Mutational series of a minibinder against a putative pterin-4-alpha-carbinolamine dehydratase

The target is a putative pterin-4-alpha-carbinolamine dehydratase.

Target sequence: MAKLSQEQIELNLSKIFGWNLEGGAYIERNITFANFREALAFVNRVGEFAEDANHHPDIDIRYNKVKLRLTTHDENGLTGKDFALAQKINQLLVSRPKAI

Starting binder sequence: SNNGISLEEAIELAKRGIKALEKYAKKDPEGYARNANDILAYLVRKIDDFKDEKEKAKAKKAMKAFARKIIKVFPDNKELKEFAEEVLAN

Predicted starting complex, target first:
């Protein structure tokens, strides 16, 4: 995928809540979980999405805190792959029982 | 709170959601409706876990402001409107 323009980055970033632009070249998400078990389970699910997409974030786990960073190294910047994976990762963070 | 977000984070997320709808919803209505649904679902889940009742009430107030904006921006999106109305009712 081609490297995104600044305008494209801004538009895409506004559609994935909780992610921040870092250094003009990465998007980053910090998440705190109730405990280590939940953090690790989340990371394992992120790993499944990354393998399916053949696109992998940097993952930092510190007890119950997870930091994710996405970039496209081959393009020295952000592409649609970064934002597509970020959106799928956000789906793991939302839970909406059908019958609330 | 140790379960994912603080009061300040919940308020900021709701405010950023409102701004995104105001600025961008017409450019990609389906994408911003999906983003709004995801934000609202996340807030419902995380605010339920607040232990301090005063903080929970403040976070709910911000979430309800976002829900009202969703209804205003997407009056014809039946599923999203029903979700936002459920949030307002609780």
């Amino acid at each position: 995928m081609a490297k995104l323009s600044q305008e494209q980055i801004e538009l895409n970033l506004s559609k994935i809540f909780g992610w921040n632009l870092e250094g003009g070249a990465y998007i980053e998400r910090n998440i705190t979980f109730a405990n280590f078990r939940e953090a690790l389970a989340f990371v394992n699910r992120v790993g499944e999405f990354a393998e399916d997409a053949n696109h992998h974030p940097d993952i930092d786990i510190r007890y119950n805190k997870v930091k994710l960073r996405l970039t496209t190294h081959d393009e020295n910047g952000l592409t649609g792959k970064d934002f597509a994976l970020a959106q799928k990762i956000n789906q793991l963070l939302v839970s909406r029982p059908k019958a609330i | 709170s140790n379960n994912g977000i603080s009061l300040e984070e919940a308020i900021e997320l709701a405010k950023r959601g409102i701004k995104a709808l105001e600025k961008y919803a017409k450019k990609d209505p389906e994408g911003y409706a999906r983003n709004a649904n995801d934000i609202l679902a996340y807030l419902v889940r995380k605010i339920d876990d607040f232990k301090d009742e005063k903080e929970k009430a403040k976070a709910k107030k911000a979430m309800k402001a976002f829900a009202r904006k969703i209804i205003k921006v997407f009056p014809d999106n039946k599923e999203l409107k029903e979700f936002a109305e459920e949030v307002l009712a609780n």

All structures and binding effects described here are computed estimates that await experimental testing.

The first candidate carries Arg16Tyr, in helix 1 of the binder, where the arginine only grazes target Trp19 and Asn20. With Arg16Tyr in place, the target is predicted to be engaged worse than by the starting design, which remains the baseline. The variant cannot be placed reliably on the target, so its contacts are unknown. A rigid ring may suit this spot less well than a flexible, polar side chain.

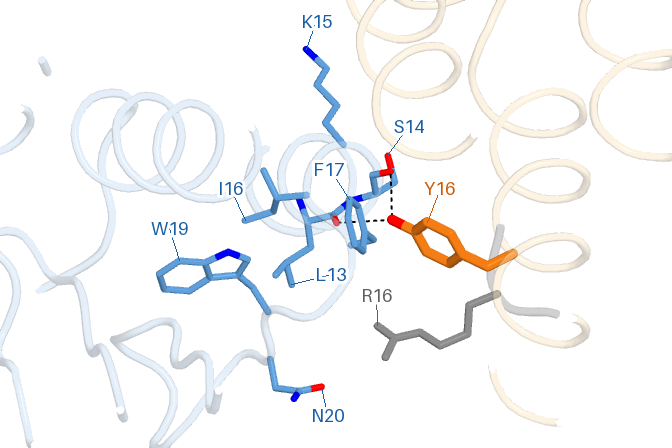
Arg16Tyr, with the old side chain in gray, the new one in orange and target residues, including Phe17, Trp19 and Asn20, in blue. Each close-up shows one of several predicted models, with close polar atoms joined by dashes; the text goes by what most predictions agree on, which may be fewer bonds.

Asn2Gly removes a side chain from the binder's N-terminal loop that lightly brushes target Thr32, Phe33 and Asn64. The prediction is a probable impairment of binding, and the mutation is dropped. No dependable bound structure emerges. Such faint contacts hardly explain the loss, although glycine might make the terminus more mobile.

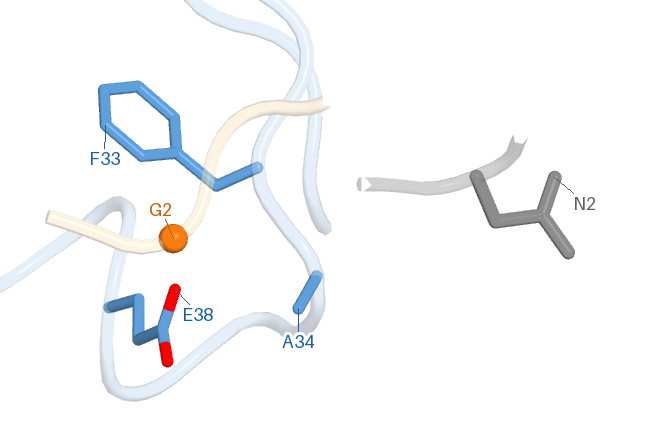
Asn2Gly, overlaid on the baseline pose, near target Phe33, Ala34 and Glu38.

Gly31Lys adds a long, positively charged side chain to binder helix 2, where the glycine has marginal contact with target Lys15. The binder carrying it is predicted to underperform the baseline by a wide margin, so Gly31 stays. Its binding geometry is uncertain. Crowding and repulsion between the two lysines are both plausible causes.

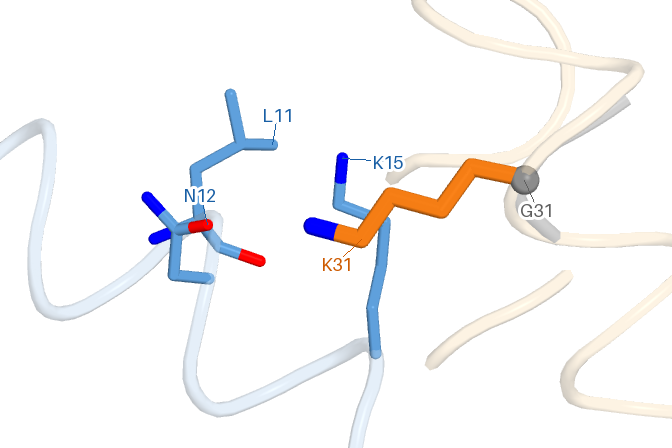
Gly31Lys, overlaid on the baseline pose, near target Leu11, Asn12 and Lys15.

Arg45Gln changes a residue farther along binder helix 2 that skims the target from Leu92 to Ser95. The computed verdict is an impaired binder, and the arginine is kept. No well-defined complex is obtained, and the weak original contacts leave open whether the arginine's reach or its charge matters in this background.

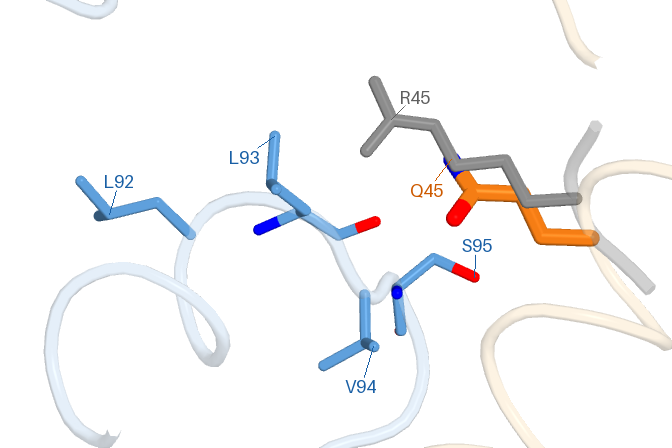
Arg45Gln beside target Leu92, Leu93, Val94 and Ser95.

Asp38Leu replaces an acidic residue of binder helix 2 that rests against target Phe17 and Val94. With Asp38Leu installed, the design is expected to be a superior binder, and it becomes the baseline. The leucine lies against target Phe17, Asn90 and Gln91. Elsewhere, binder Tyr42 gains contact with target Val94, and binder Arg45 meets target Arg96 despite their like charges. The likely benefit is that a nonpolar side chain covers the phenylalanine ring without the cost of stripping water from a carboxylate.

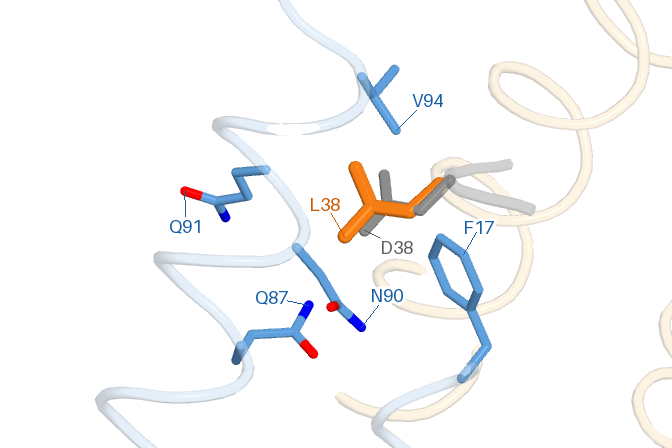
Asp38Leu among target Phe17, Gln87, Asn90, Gln91 and Val94.

Ile39Lys alters the next residue of binder helix 2, which also leans on target Phe17. Its predicted effect on binding is strongly negative, and the Asp38Leu baseline stands. The variant has no trustworthy placement on the target. Lysine presumably brings a charge into a nonpolar contact where nothing compensates for it.

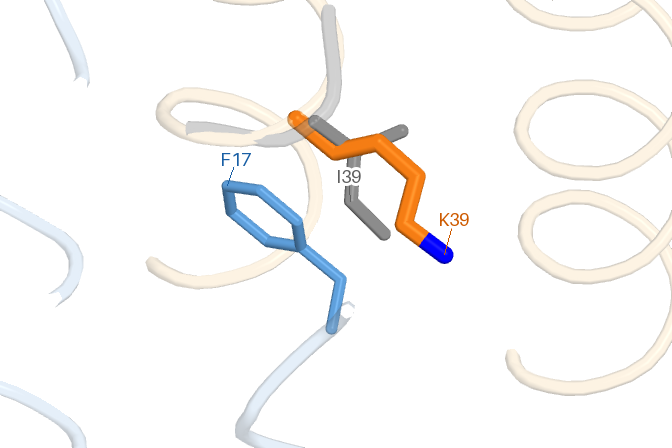
Ile39Lys next to target Phe17.

Ile39Phe puts an aromatic ring at the same binder position, in place of the branched chain touching target Phe17. With this mutation, the target is predicted to be engaged far worse than by the baseline, which is retained. The new ring still contacts Phe17, and binder Tyr42 gains a hydrogen bond to target Arg29. However, binder Asn35 loses its hydrogen bonds to the backbone of target Ser14 and Phe17, and binder Arg34 leaves target Gln87. Hydrophobicity alone seems insufficient, as the bulkier ring may shift the helix away from its polar partners.

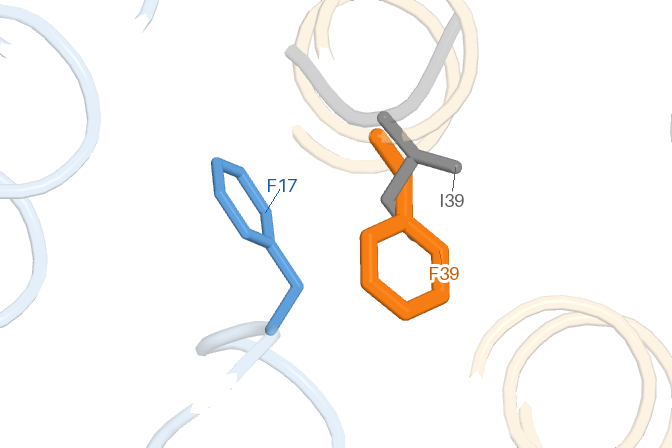
Ile39Phe next to target Phe17.

Asn35Leu replaces the amide in binder helix 2 that hydrogen-bonds to the backbone of target Ser14 and Phe17 and lies against Lys15. A large impairment of binding is predicted, and the mutation is set aside. The bound arrangement is unresolved. Leucine is similar in size to asparagine but its side chain cannot form hydrogen bonds, which suggests that those bonds anchor the helix.

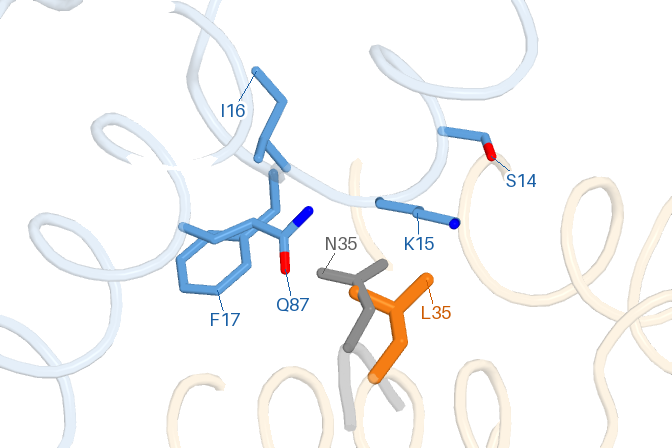
Asn35Leu beside target Ser14, Lys15, Ile16 and Phe17.

Asp28Glu lengthens the acidic residue in the loop between binder helices 1 and 2 that forms a salt bridge with target Lys15. This candidate falls far short of the baseline in computed binding, so Asp28 remains. There is no reliable model of its contacts. Because the charge is unchanged, the salt bridge or the loop's shape probably depends on the shorter side chain.

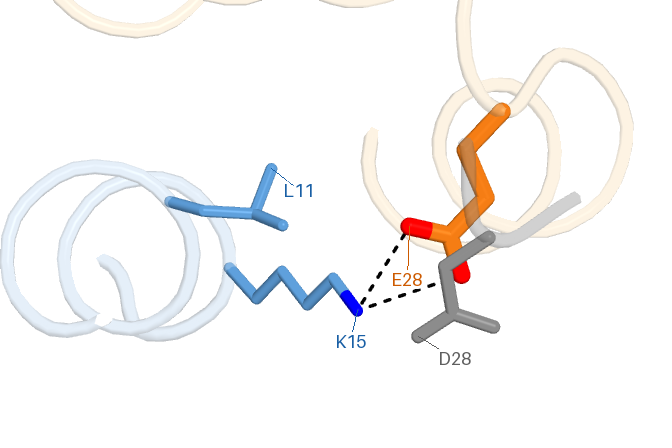
Asp28Glu near target Leu11 and Lys15.

Asn35Ser shortens the binder residue that bonds to the backbone of target Ser14 and Phe17 and touches Lys15. The predicted verdict is an impaired binder, and the baseline is unchanged. Serine still touches Lys15 and hydrogen-bonds to that residue's backbone instead. Binder Lys27 gains a salt bridge with target Glu7, while binder Arg34 loses target Gln87. The hydroxyl appears to replace the amide only in part, consistent with a milder penalty than that of leucine.

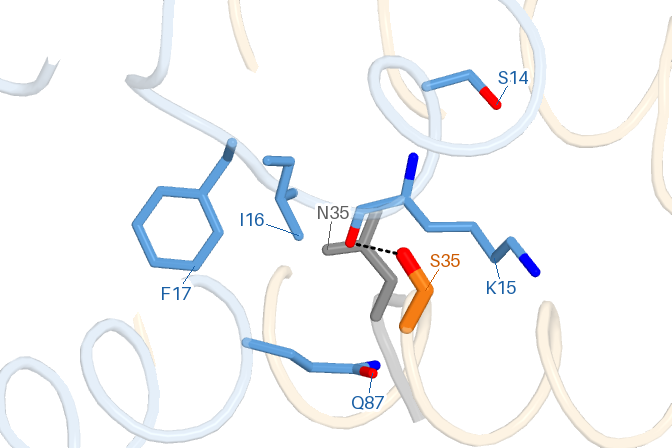
Asn35Ser beside target Ser14, Lys15, Ile16 and Phe17.

Tyr32Gln changes a residue early in binder helix 2 that contacts target Leu11, Ser14 and Lys15, with hydrogen bonds to Ser14 and the Leu11 backbone. With Tyr32Gln installed, the design is expected to be a far superior binder, and the mutation joins Asp38Leu in the baseline. Glutamine keeps only the hydrogen bond to Ser14. Binder Arg16 gains a hydrogen bond to target Asn20, while binder Arg34 and Leu38 lose contact with target Gln87 and Asn90, respectively. The contacts alone do not explain so large a gain. A slimmer polar side chain may let the binder seat more comfortably while still satisfying the serine.

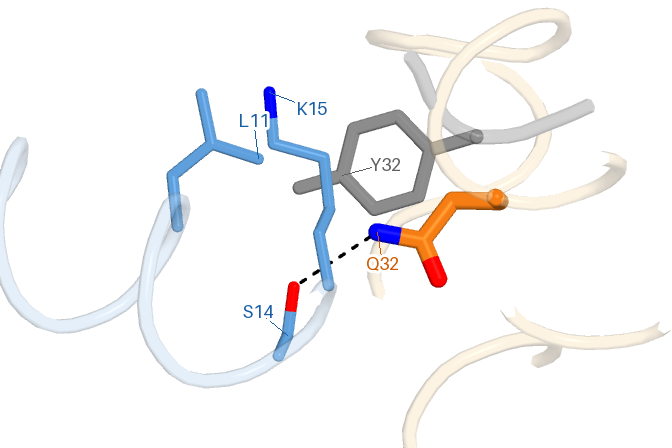
Tyr32Gln facing target Leu11, Ser14 and Lys15.

Ile39Leu moves the branch point of the binder side chain that rests on target Phe17. Its predicted effect on binding is positive, and it is carried forward with Tyr32Gln and Asp38Leu. Leucine maintains the Phe17 contact, and binder Ala20 now reaches target Ser14. Together with the lysine and phenylalanine results, this suggests a site for a medium-sized aliphatic residue, with leucine's shape allowing a closer fit. Its greater helix propensity may also help.

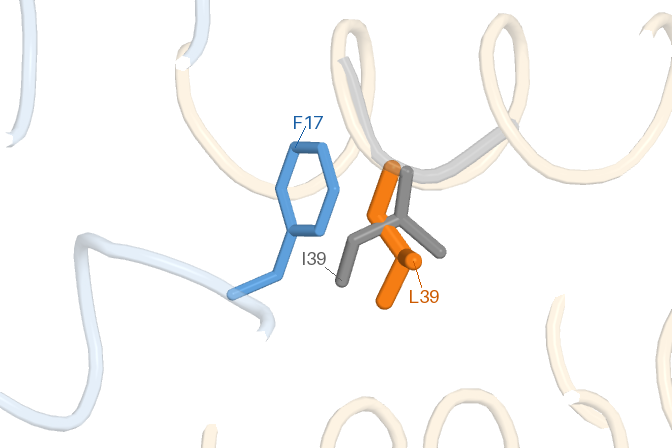
Ile39Leu next to target Phe17.

Arg34Ala truncates a residue of binder helix 2 that now has only glancing contact with target Gln87. With alanine in place, the target is predicted to be engaged about as well as by the baseline, and the mutation is not adopted. Alanine makes no persistent contact with the target, so the arginine probably contributes little here.

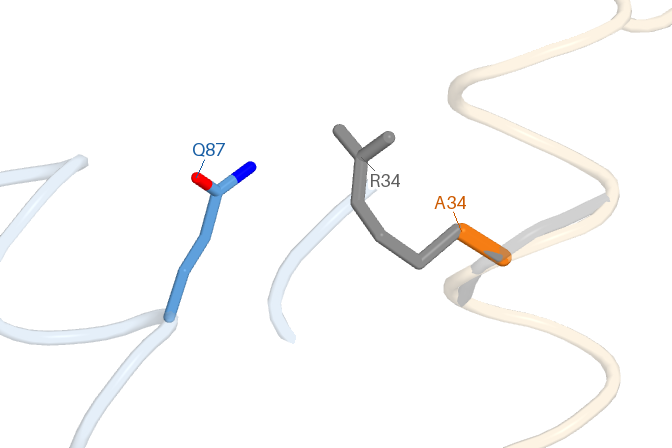
Arg34Ala near target Gln87.

Tyr42Phe removes the hydroxyl from a residue of binder helix 2 that sits against target Phe17, Leu93 and Val94 and hydrogen-bonds to Arg29. The predicted result is a probable wash, and tyrosine stays. Phenylalanine retains only the Phe17 contact. An aromatic ring against Phe17 may therefore be the main contribution, with the hydrogen bond dispensable.

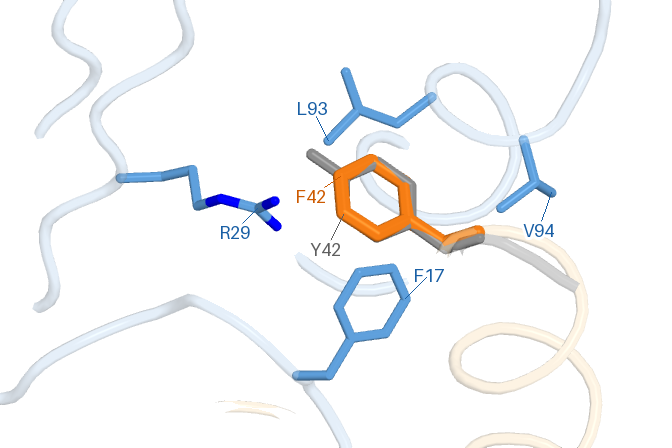
Tyr42Phe among target Phe17, Arg29, Leu93 and Val94.

Gln32Glu places a negative charge on the binder side chain that hydrogen-bonds to target Ser14. The binder carrying it roughly matches the baseline in modelled binding, and Gln32 is kept. Glutamate preserves the bond and also lies against target Ser14 and Lys15, without a salt bridge. The position seems to favor a polar group of this length over tyrosine, whether neutral or acidic.

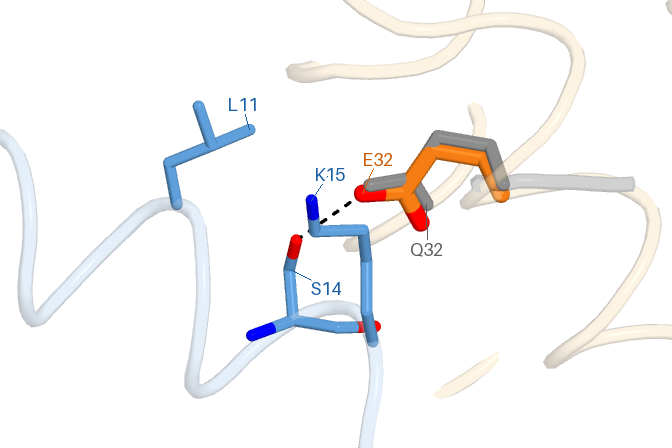
Gln32Glu facing target Leu11, Ser14 and Lys15.

Asn3Gln extends a residue in the binder's N-terminal loop that touches target Ala34. The computed verdict is an equivalent binder, leaving the baseline as it is. Glutamine contacts target Thr32 instead, apparently trading one peripheral contact for another of similar value.

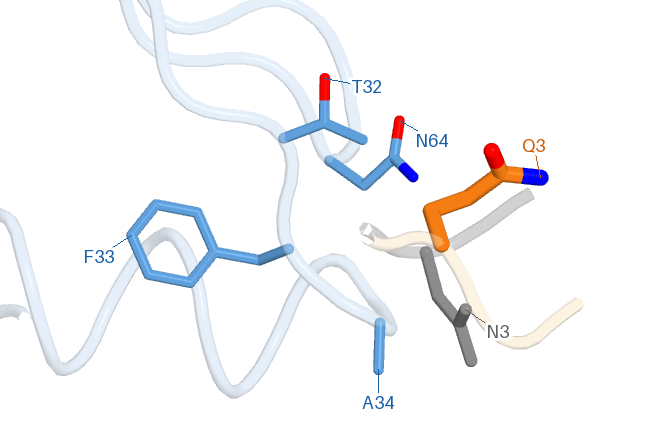
Asn3Gln near target Thr32, Phe33, Ala34 and Asn64.

Tyr42Met substitutes a flexible chain for the binder ring that contacts target Phe17, Leu93 and Val94 and bonds to Arg29. With Tyr42Met installed, the design is expected to be an inferior binder and is not taken further. Methionine reaches Phe17 and Val94, and binder Arg45 gains contact with target Pro97. Since phenylalanine is tolerated without the Arg29 bond or the Leu93 contact, the penalty most likely reflects loss of the flat aromatic surface.

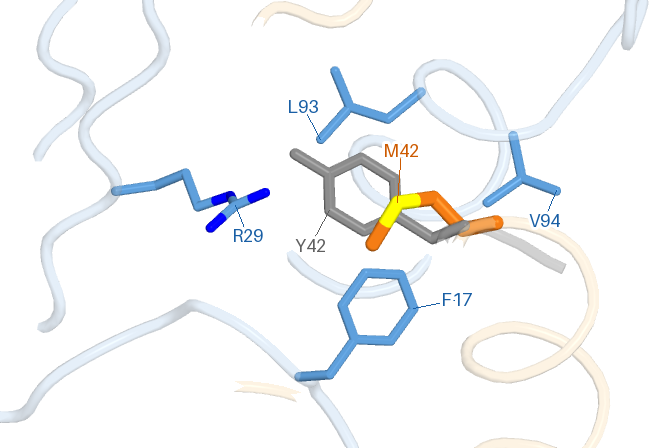
Tyr42Met among target Phe17, Arg29, Leu93 and Val94.

Asn35Trp introduces an indole where the binder's asparagine bonds to the backbone of target Ser14 and Phe17 and contacts Lys15. The predicted effect on binding is strongly negative, and Asn35 is retained. Tryptophan bonds to the Ser14 backbone and lies against Ser14 and Lys15, but the Phe17 bond is gone. Binder Ala20 separates from target Ser14, while binder Leu38 regains target Asn90. Like the other replacements, tryptophan apparently cannot reproduce the amide's bridging, and its bulk may wedge the surfaces apart.

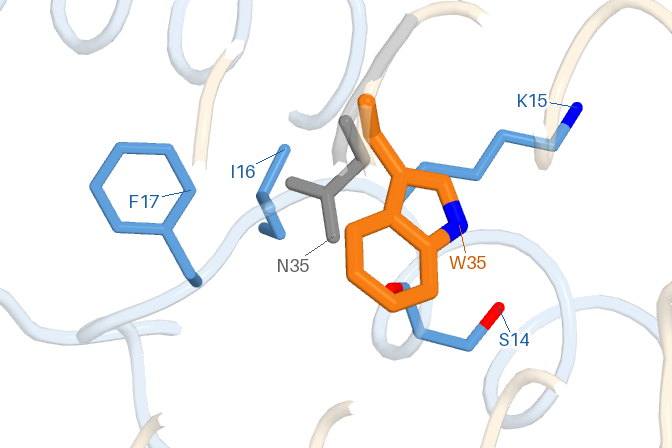
Asn35Trp beside target Ser14, Lys15, Ile16 and Phe17.

Arg45Gln is next applied to the current baseline, in which binder Arg45 hydrogen-bonds to the backbone of target Leu93 and Val94 and lies against the like-charged Arg96. The prediction is a probable wash, and the arginine stays. Glutamine bonds to both the backbone and the side chain of target Ser95. These bonds and relief from repulsion may offset the lost contacts. The same mutation is unfavorable in the starting design, so its effect appears to depend on the surrounding interface.

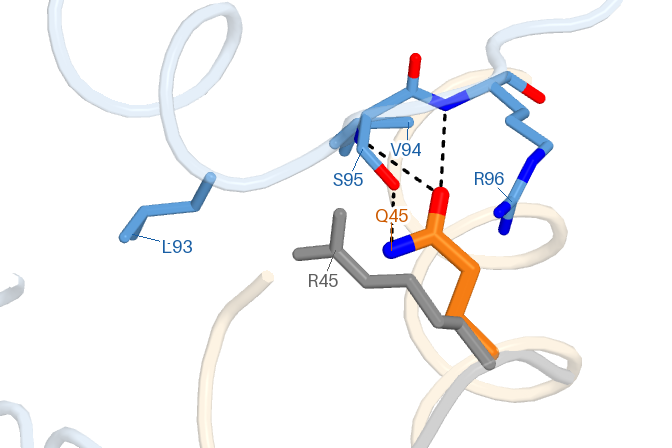
Arg45Gln beside target Leu93, Val94, Ser95 and Arg96.

The best design in the series carries Tyr32Gln + Asp38Leu + Ile39Leu and is predicted to bind far better than the starting design, with a confidently modelled interface.

Final binder sequence: SNNGISLEEAIELAKRGIKALEKYAKKDPEGQARNANLLLAYLVRKIDDFKDEKEKAKAKKAMKAFARKIIKVFPDNKELKEFAEEVLAN

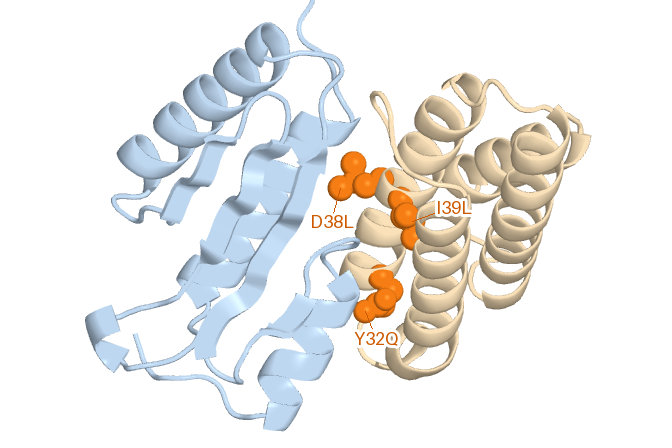
The whole final complex, with the target in pale blue, the binder in pale orange and the side chains of Tyr32Gln + Asp38Leu + Ile39Leu as orange spheres.

The predictions favor a binder that surrounds target Phe17 with nonpolar side chains, here binder Leu13, Leu38, Leu39 and Tyr42. Leucine is preferred to aspartate at position 38 and to isoleucine at position 39, where lysine and phenylalanine are both heavily penalized. Position 42 does best with an aromatic ring, either tyrosine or phenylalanine, and less well with methionine.

Around target Ser14 and Lys15, the predictions favor polar side chains of closely matched size. These are binder Asn35 to bridge the backbone of target Ser14 and Phe17, binder Asp28 to pair with target Lys15, and glutamine or glutamate at binder position 32 to bond with target Ser14. Binder positions 3, 34 and, in the final background, 45 tolerate the replacements tried, whereas binder Asn2 and Arg16 fare better than glycine and tyrosine, respectively. The changes to avoid in this polar region of the binder are replacing Asn35, lengthening Asp28, adding lysine at position 31 and placing a bulky tyrosine at position 32, even though that tyrosine touches more of the target.